Designing a minibinder for a DUF3168 domain-containing protein

Target, a DUF3168 domain-containing protein: MSYAVSAPLQLAVFAALSSDAALAGLIDDAIFDAIPVGDVPPLYVRLGEEEVRDASDGTGAGAIHVFSVAIVSTAPGYADAKGVAGAISDALHNRDLTLSRGRLVSLQFERASAKFISAAQARQIDMQFRARVQDG

Starting binder: QDIRARLENLLDRLEERAEREIKEAEGKSPEAVEEAEEKLRVIKAFRRNLKYDKNMSPETLQAYIEFLQQEFQ

Modelled complex:
Amino acid sequence: MSYAVSAPLQLAVFAALSSDAALAGLIDDAIFDAIPVGDVPPLYVRLGEEEVRDASDGTGAGAIHVFSVAIVSTAPGYADAKGVAGAISDALHNRDLTLSRGRLVSLQFERASAKFISAAQARQIDMQFRARVQDG
Amino acid sequence: QDIRARLENLLDRLEERAEREIKEAEGKSPEAVEEAEEKLRVIKAFRRNLKYDKNMSPETLQAYIEFLQQEFQ
């Protein structure tokens, strides 16, 4: 089972987003690998849920990781959040990332959906990415 | 030694090295400066996560150490 690559992948994605100059220009340092505690910025990005399943083949142990990146905004409308989504897609789609364990075979943006979260009075874009990894 | 302290010490060393690399890059090219600045942004992002999660598990702390050593050594 290639679940052991989950933390390496998450940290590599977090590092890639944190290093990206275009994204930094839009949201400065407001990127989190979990739901931030306390007062949050009016526009921020966090890593979200992950689903992992076995994808081993004749060449070795593998897995498919489907994970989300959430953009959360309390500003009116979706314009700022959509700009951030574009930068995230540009930073991650087809990106070749080095993992501390395992190897990233592919990383692709799959879909995005947008919603208003009444409890938080915020607009949220959830972006889903698919990563194929191998471990061994 | 405390694994959280080990990570903090690693981050301190990496941050100092990245700042030095930025200064060295200023005499070379804008591309070299941007590469060094990207490293510093990543190091600071990991430090920020450490500050926000006071109850980070030993396993997660170890994963941070392993990732940072792989990326920046």

Every structure and every effect on binding described here comes from computation, not from experiment.

1. Do Val42→His and Ala45→Trp together give the target a stronger partner than the starting binder? Both sit in the binder's second helix, where Val42 rests against the target's Ala15, Ser18 and Ser19, and Ala45 against its Phe14. No, the prediction is a far weaker partner, with no reliable bound arrangement. The larger rings probably cannot fit where the binder lies so close to the target's helix, though either could be responsible. The starting sequence remains the working design.

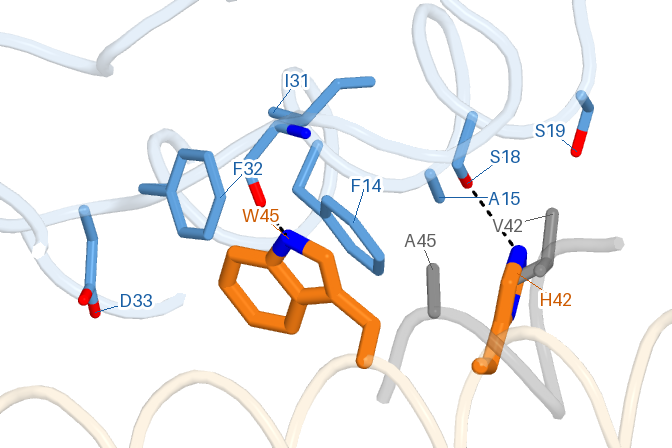
Val42→His and Ala45→Trp near the target's Phe14, Ala15, Ser18 and Ser19, with old side chains in gray, new ones in orange and target residues in blue. The close-ups each come from a single predicted structure, whose polar contacts are dashed; the description keeps to bonds found in a majority of the models.

2. What does Ala63→Ile do to binding? Ala63, in the binder's third helix, only grazes the target's Ala7 and Leu11. The substitution is predicted to impair binding severely and is set aside. Isoleucine makes firmer contact with Ala7, and small shifts occur elsewhere, but these do not explain the loss. A side chain that branches right beside the backbone may sit awkwardly in this helix.

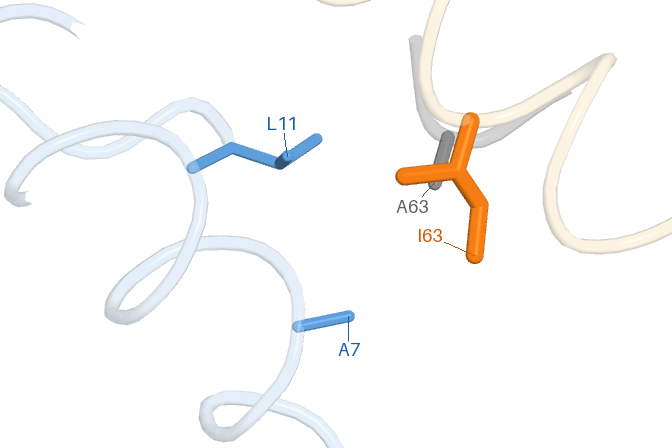
Ala63→Ile beside the target's Ala7 and Leu11.

3. How does Arg48→Ala alter the interaction? Arg48, in the second helix, lies against Asp29 in a target loop, forming a salt bridge with it and a hydrogen bond to its backbone. The modelled interaction is enhanced, and Ala48 enters the working design. Alanine still touches Asp29, without the polar bonds. The binder's Arg41 now leans on the target's Ser19 and Ala21, and its Asn49 on Phe32, while a little contact with Asp33 and Ala12 is lost. An exposed salt bridge often earns little in competition with water, and the smaller residue may let the helix settle better.

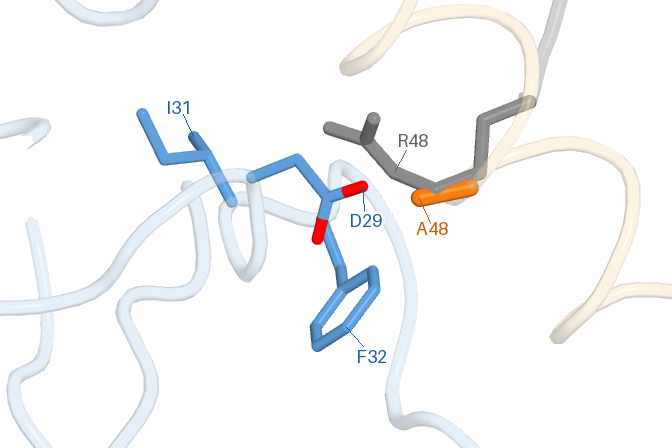
Arg48→Ala with the target's Asp29, Ile31 and Phe32.

4. Do Ala45→Arg and Ala63→Val make this binder stickier? The binder's Ala45 faces the target's Phe14, and Ala63 just brushes Leu11. No, it is predicted to be much less sticky, and both alanines stay. No dependable complex emerges. Arginine may crowd position 45, as tryptophan may have done, and valine shares isoleucine's early branch, but their effects cannot be separated.

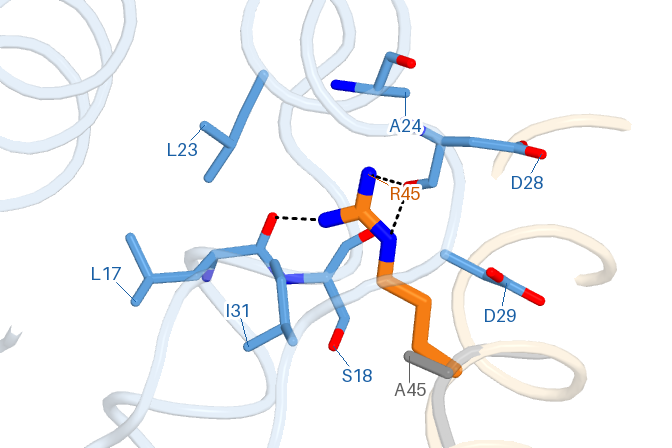
Ala45→Arg among the target's Leu17, Ser18, Asp28, Asp29 and Ile31.

5. Does Tyr52→Met give better affinity than the working design has? Here Tyr52, in the second helix, lies against Phe32, Pro36 and Pro41 in the target's loops and hydrogen-bonds to the backbone of Asp39. No, computed affinity is poorer, so tyrosine stays. Methionine keeps Phe32 and Pro36 but loses Pro41 and the hydrogen bond, and the binder's Ala48 and Asn49 lose contact with Asp29 and Phe32, respectively. A flat ring with a polar tip probably suits this proline-rich surface better than a flexible chain.

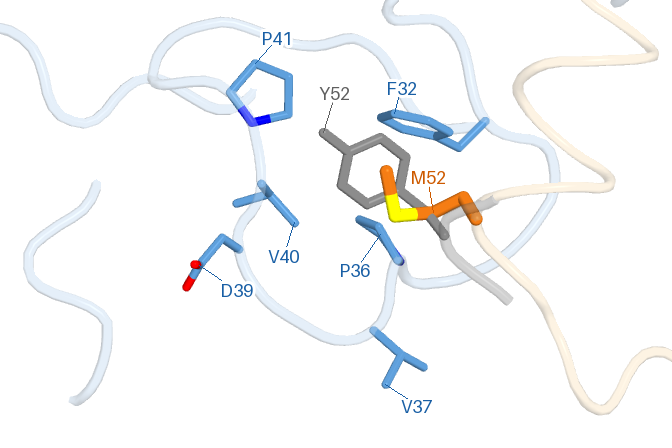
Tyr52→Met with the target's Phe32, Pro36, Asp39 and Pro41.

6. If we make Phe46→Tyr, do we lose affinity? Phe46 projects from the second helix onto the target's Leu11 and Phe14. Yes, predicted affinity falls steeply, and we keep phenylalanine. Tyrosine touches the same residues, so the contacts alone give no explanation. Its hydroxyl may be forced into a greasy space with no hydrogen-bonding partner to replace water.

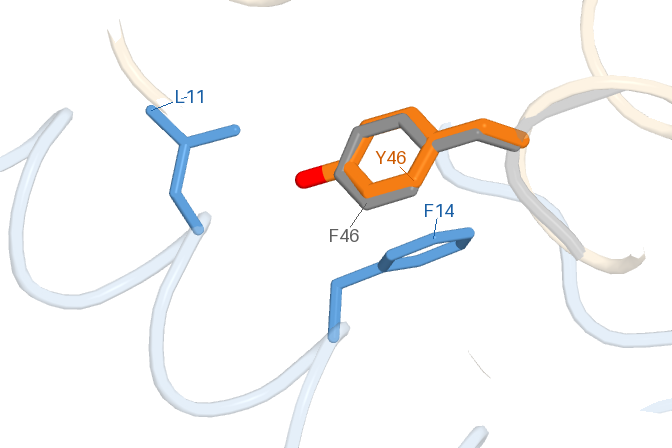
Phe46→Tyr against the target's Leu11 and Phe14.

7. Would Glu38→Asp with Ala48→Gly give the target a stronger partner? In the second helix, Glu38 touches the target's Ser19 and Ala48 its Asp29. No, the modelled partner is far weaker, and neither substitution is kept. The binder finds no convincing placement. Aspartate and glycine each support a helix less well than the residues they replace, so this helix may be weakened, but we cannot apportion the blame.

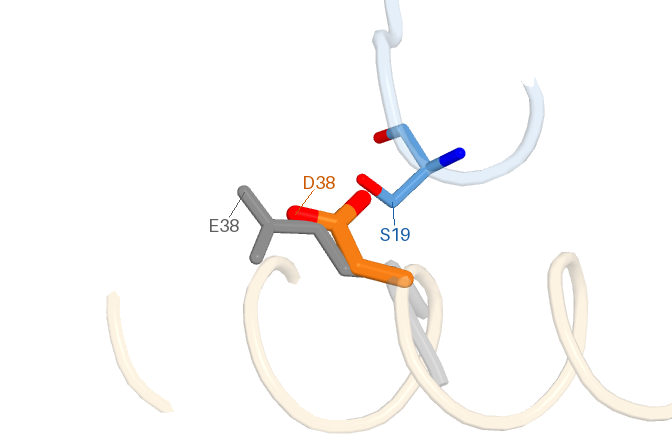
Glu38→Asp beside the target's Ser19.

8. What effect does Tyr64→Phe have on binding? Tyr64, in the third helix, rests on the target's Leu11 and hydrogen-bonds to its Asp33. The substitution impairs predicted binding and is dropped. Phenylalanine keeps Leu11 but has no hydroxyl to offer Asp33. The binder's Asn49 also trades a hydrogen bond with Asp33 for one to the backbone of Ile31. The tyrosine hydroxyl appears to be useful here.

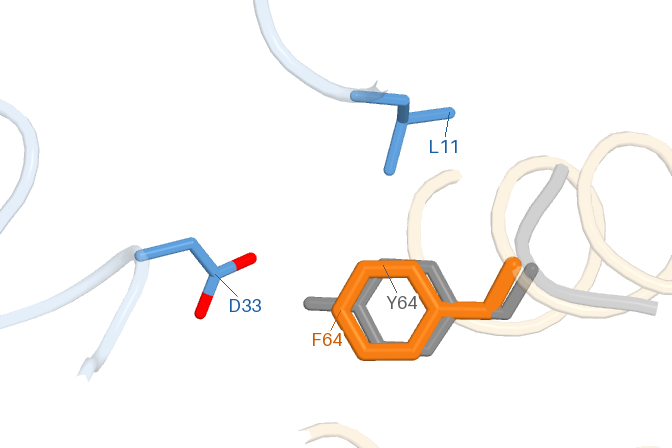
Tyr64→Phe with the target's Leu11 and Asp33.

9. How does Tyr64→Trp change the interaction? Again we replace the ring that spans the target's Leu11 and Asp33. The computed interaction is diminished, so Tyr64 stays. Tryptophan touches Leu11 but makes no bond to Asp33. The binder's Asn49 switches partners as before, and its Tyr52 loses Pro41. Although tryptophan can donate a hydrogen bond, its donor is presumably in an unsuitable position.

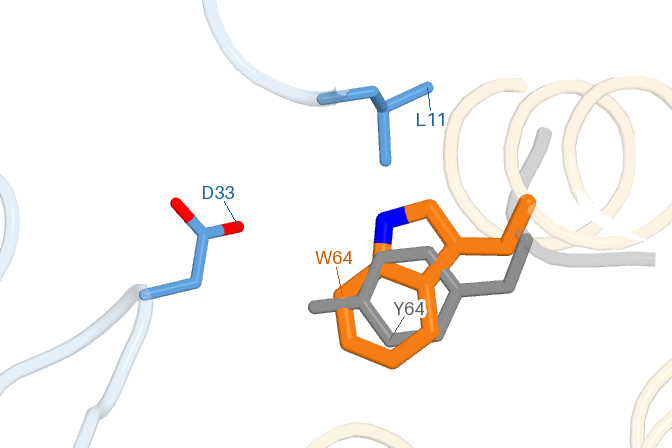
Tyr64→Trp with the target's Leu11 and Asp33.

10. Is the binder stickier with Glu38→Asp and Phe67→Ala? Glu38 meets the target's Ser19, while Phe67, in the third helix, covers its Leu11 and Ala15. No, it is expected to be far less sticky, and the working design stands. The modelling cannot settle on a bound position. Removing the ring plausibly uncovers a hydrophobic patch, but Asp38 was also present in design 7 and could contribute to both losses.

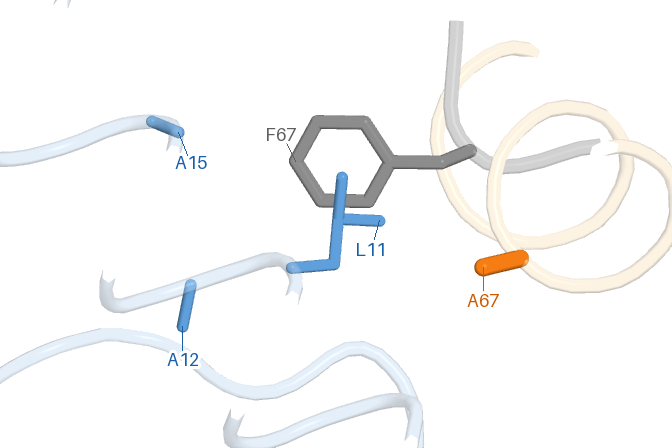
Phe67→Ala near the target's Leu11, Ala12 and Ala15.

11. Does Arg41→Thr improve affinity over the working design? From the second helix, Arg41 lies along the target's Ser19 and Ala21 and hydrogen-bonds to the Ser19 backbone. No, predicted affinity is much poorer, and arginine stays. No trustworthy complex is obtained. Threonine is probably too short to reach that backbone, and it is also less at home in a helix.

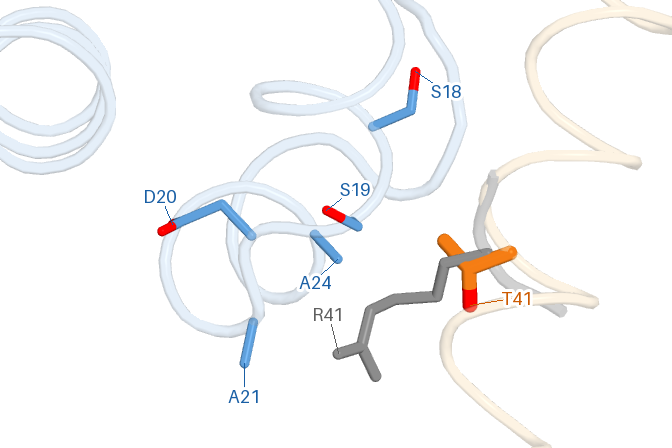
Arg41→Thr near the target's Ser18, Ser19, Asp20 and Ala21.

12. If we make Ala63→Met, does affinity suffer? In the working design, this third-helix alanine only skims the target's Leu11. No, we gain predicted affinity, and Met63 is carried forward. Methionine reaches both Ala7 and Leu11 on the target's helix. Compare isoleucine in design 2: both are hydrophobic, but methionine is unbranched and flexible, which probably lets it fill the gap without straining its own helix.

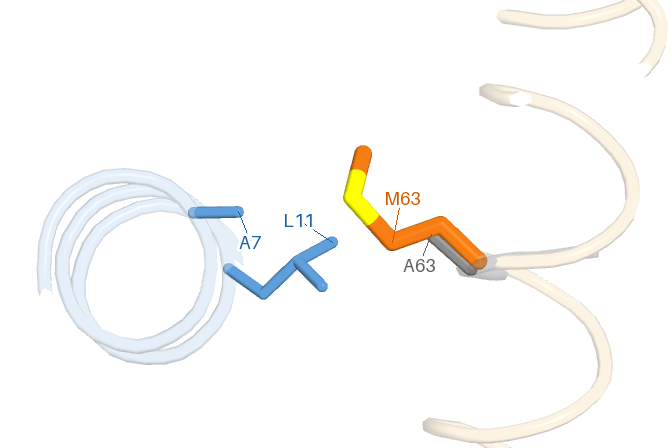
Ala63→Met with the target's Ala7 and Leu11.

13. Does Tyr52→His give the target a stronger partner? The binder's Tyr52 now contacts the target's Phe32, Pro36, Val40 and Pro41, bonds to the backbone of Asp39, and shares a backbone-to-backbone hydrogen bond with Val37. No, the predicted partner is weaker, and tyrosine is retained. Histidine keeps Phe32 and Pro36 and bonds to the Val37 backbone, but loses Asp39, Val40 and Pro41. The binder's Met63 also slips off Leu11. The smaller ring's shorter reach may matter in this setting.

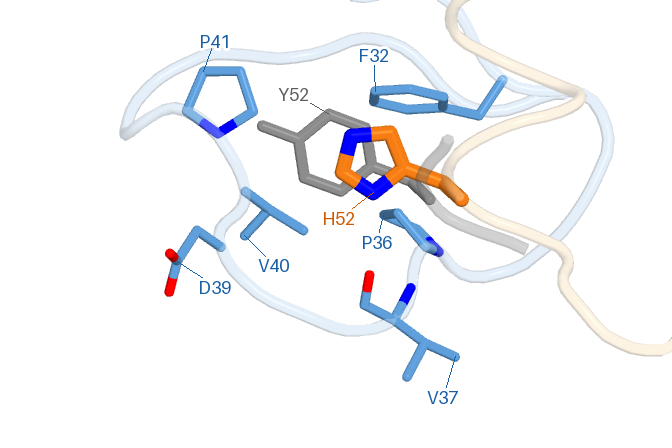
Tyr52→His beside the target's Phe32 and the loop from Pro36 to Pro41.

14. What do Lys54→Pro and Phe67→Tyr do to binding? Lys54, in the binder loop after the second helix, has no lasting target contact, while Phe67 lies on the target's Leu11 and Ala15. Together they enhance modelled binding, and both join the working design. Pro54 lightly touches the target's Val37, and Tyr67 keeps Leu11 but not Ala15. Proline may stiffen the loop, or tyrosine may suit the edge of the hydrophobic patch, but neither can be credited alone. The binder's Asn49 makes the same switch from Asp33 to Ile31 as in designs 8 and 9, so that switch need not be harmful.

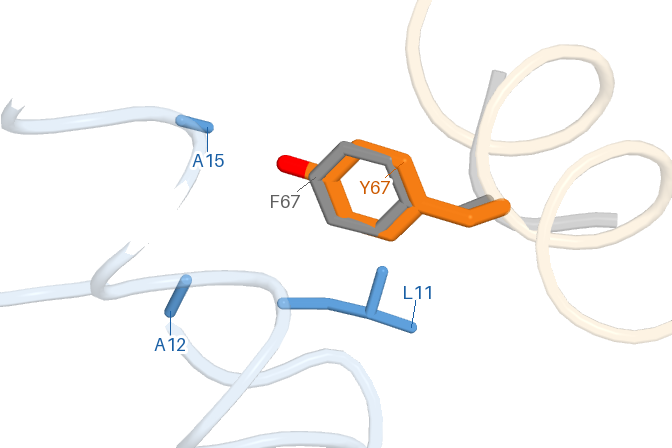
Phe67→Tyr near the target's Leu11, Ala12 and Ala15.

15. How does Tyr52→His alter the interaction with Pro54 and Tyr67 in place? Tyr52 touches the target's Phe32, Pro36 and Pro41 and bonds to the backbones of Val37 and Asp39. The predicted interaction is essentially unaltered, so Tyr52 stays. Histidine again gives up Pro41 and Asp39. This time, however, it keeps the backbone-to-backbone bond with Val37 alongside its side-chain bond there, and the binder's Pro54 sits more firmly on Val37. That may compensate, suggesting that a substitution's cost depends on its neighbors.

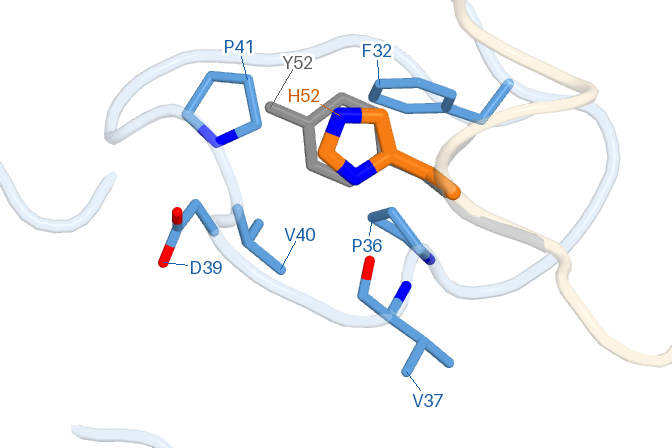
Tyr52→His with the target's Phe32, Pro36, Val37, Asp39 and Pro41.

16. Does Gln62→Arg make this binder stickier? Gln62 sits in the third helix and makes no persistent contact with the target. No, it is computed to be about equally sticky, and glutamine stays. Arginine finds no regular partner either, so the added charge probably just faces solvent.

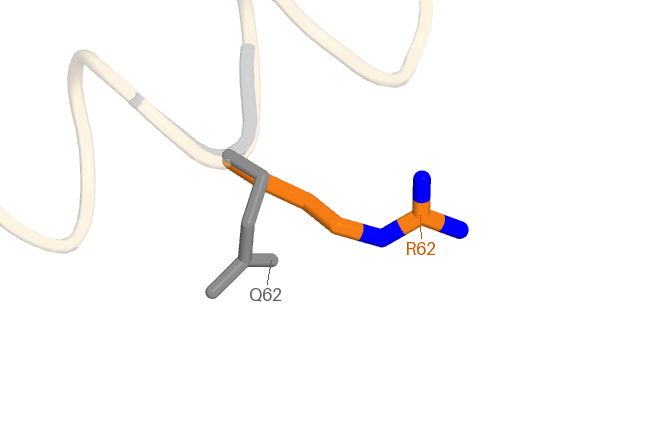
Gln62→Arg, with no target residue close enough to be drawn.

17. Does Glu38→Leu give better affinity than the working design has? Glu38, in the second helix, touches the target's Ser19. No, expected affinity is far poorer, and glutamate stays. Leucine contacts both Ser19 and Ala21, but the binder's Arg41 leaves those residues for Ala24 and loses its hydrogen bond to the Ser19 backbone. Its Asn49 regains a bond to Asp33 and its Met63 touches Ala7, evidently without making up the loss. Glutamate may hold Arg41 in position through charge attraction along the helix, something leucine cannot do and the shorter aspartate might do poorly.

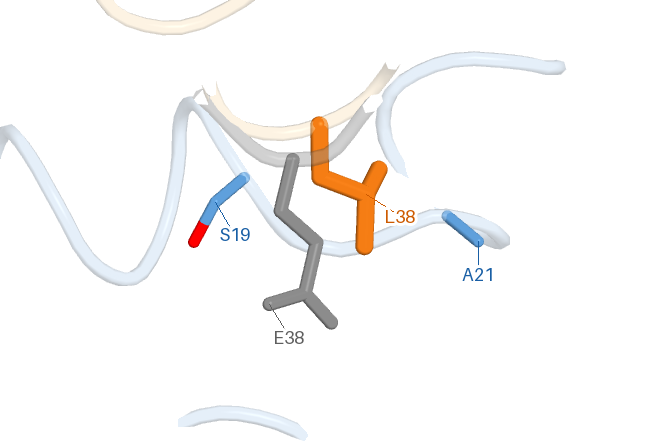
Glu38→Leu beside the target's Ser19 and Ala21.

The best overall is design 14, which carries Arg48→Ala, Lys54→Pro, Ala63→Met and Phe67→Tyr. It is predicted to bind far better than the starting binder, with a confidently modelled interface.

Final binder: QDIRARLENLLDRLEERAEREIKEAEGKSPEAVEEAEEKLRVIKAFRANLKYDPNMSPETLQMYIEYLQQEFQ

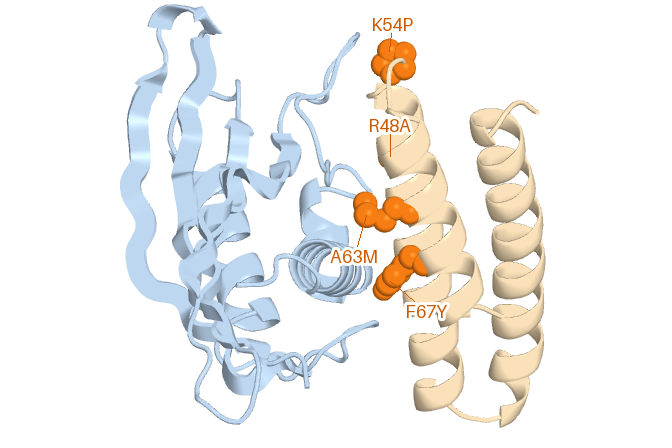
The whole final complex, with the target in pale blue, the binder in pale orange and side chains that differ from the start as orange spheres.

What does this target want from a binder? The predictions favor hydrophobic cover for its Leu11 and Phe14, supplied by the binder's Phe46, a flexible Met63 and the rings of Tyr64 and Tyr67. Position 46 fares better without a hydroxyl, whereas position 64 benefits from one that reaches the target's Asp33. The compact Val42 and Ala45 appear suited to the close approach to the target's helix, although larger residues there were tried only in paired substitutions.

Around this center, the predictions favor a long Arg41 that reaches the target's Ser19 backbone, with Glu38 beside it, and alanine over arginine at position 48, opposite Asp29. The binder's Asn49, never varied, bonds to the backbones of the target's Ile31 and Asp33. Position 52 prefers a polar ring against the target's Phe32 and Pro36, with tyrosine the most dependable and histidine comparable only alongside Pro54 and Tyr67. The predictions discourage isoleucine at 63, leucine at 38, threonine at 41 and methionine at 52 and, less certainly, bulk at 42 and 45, aspartate at 38, glycine at 48 and loss of the ring at 67.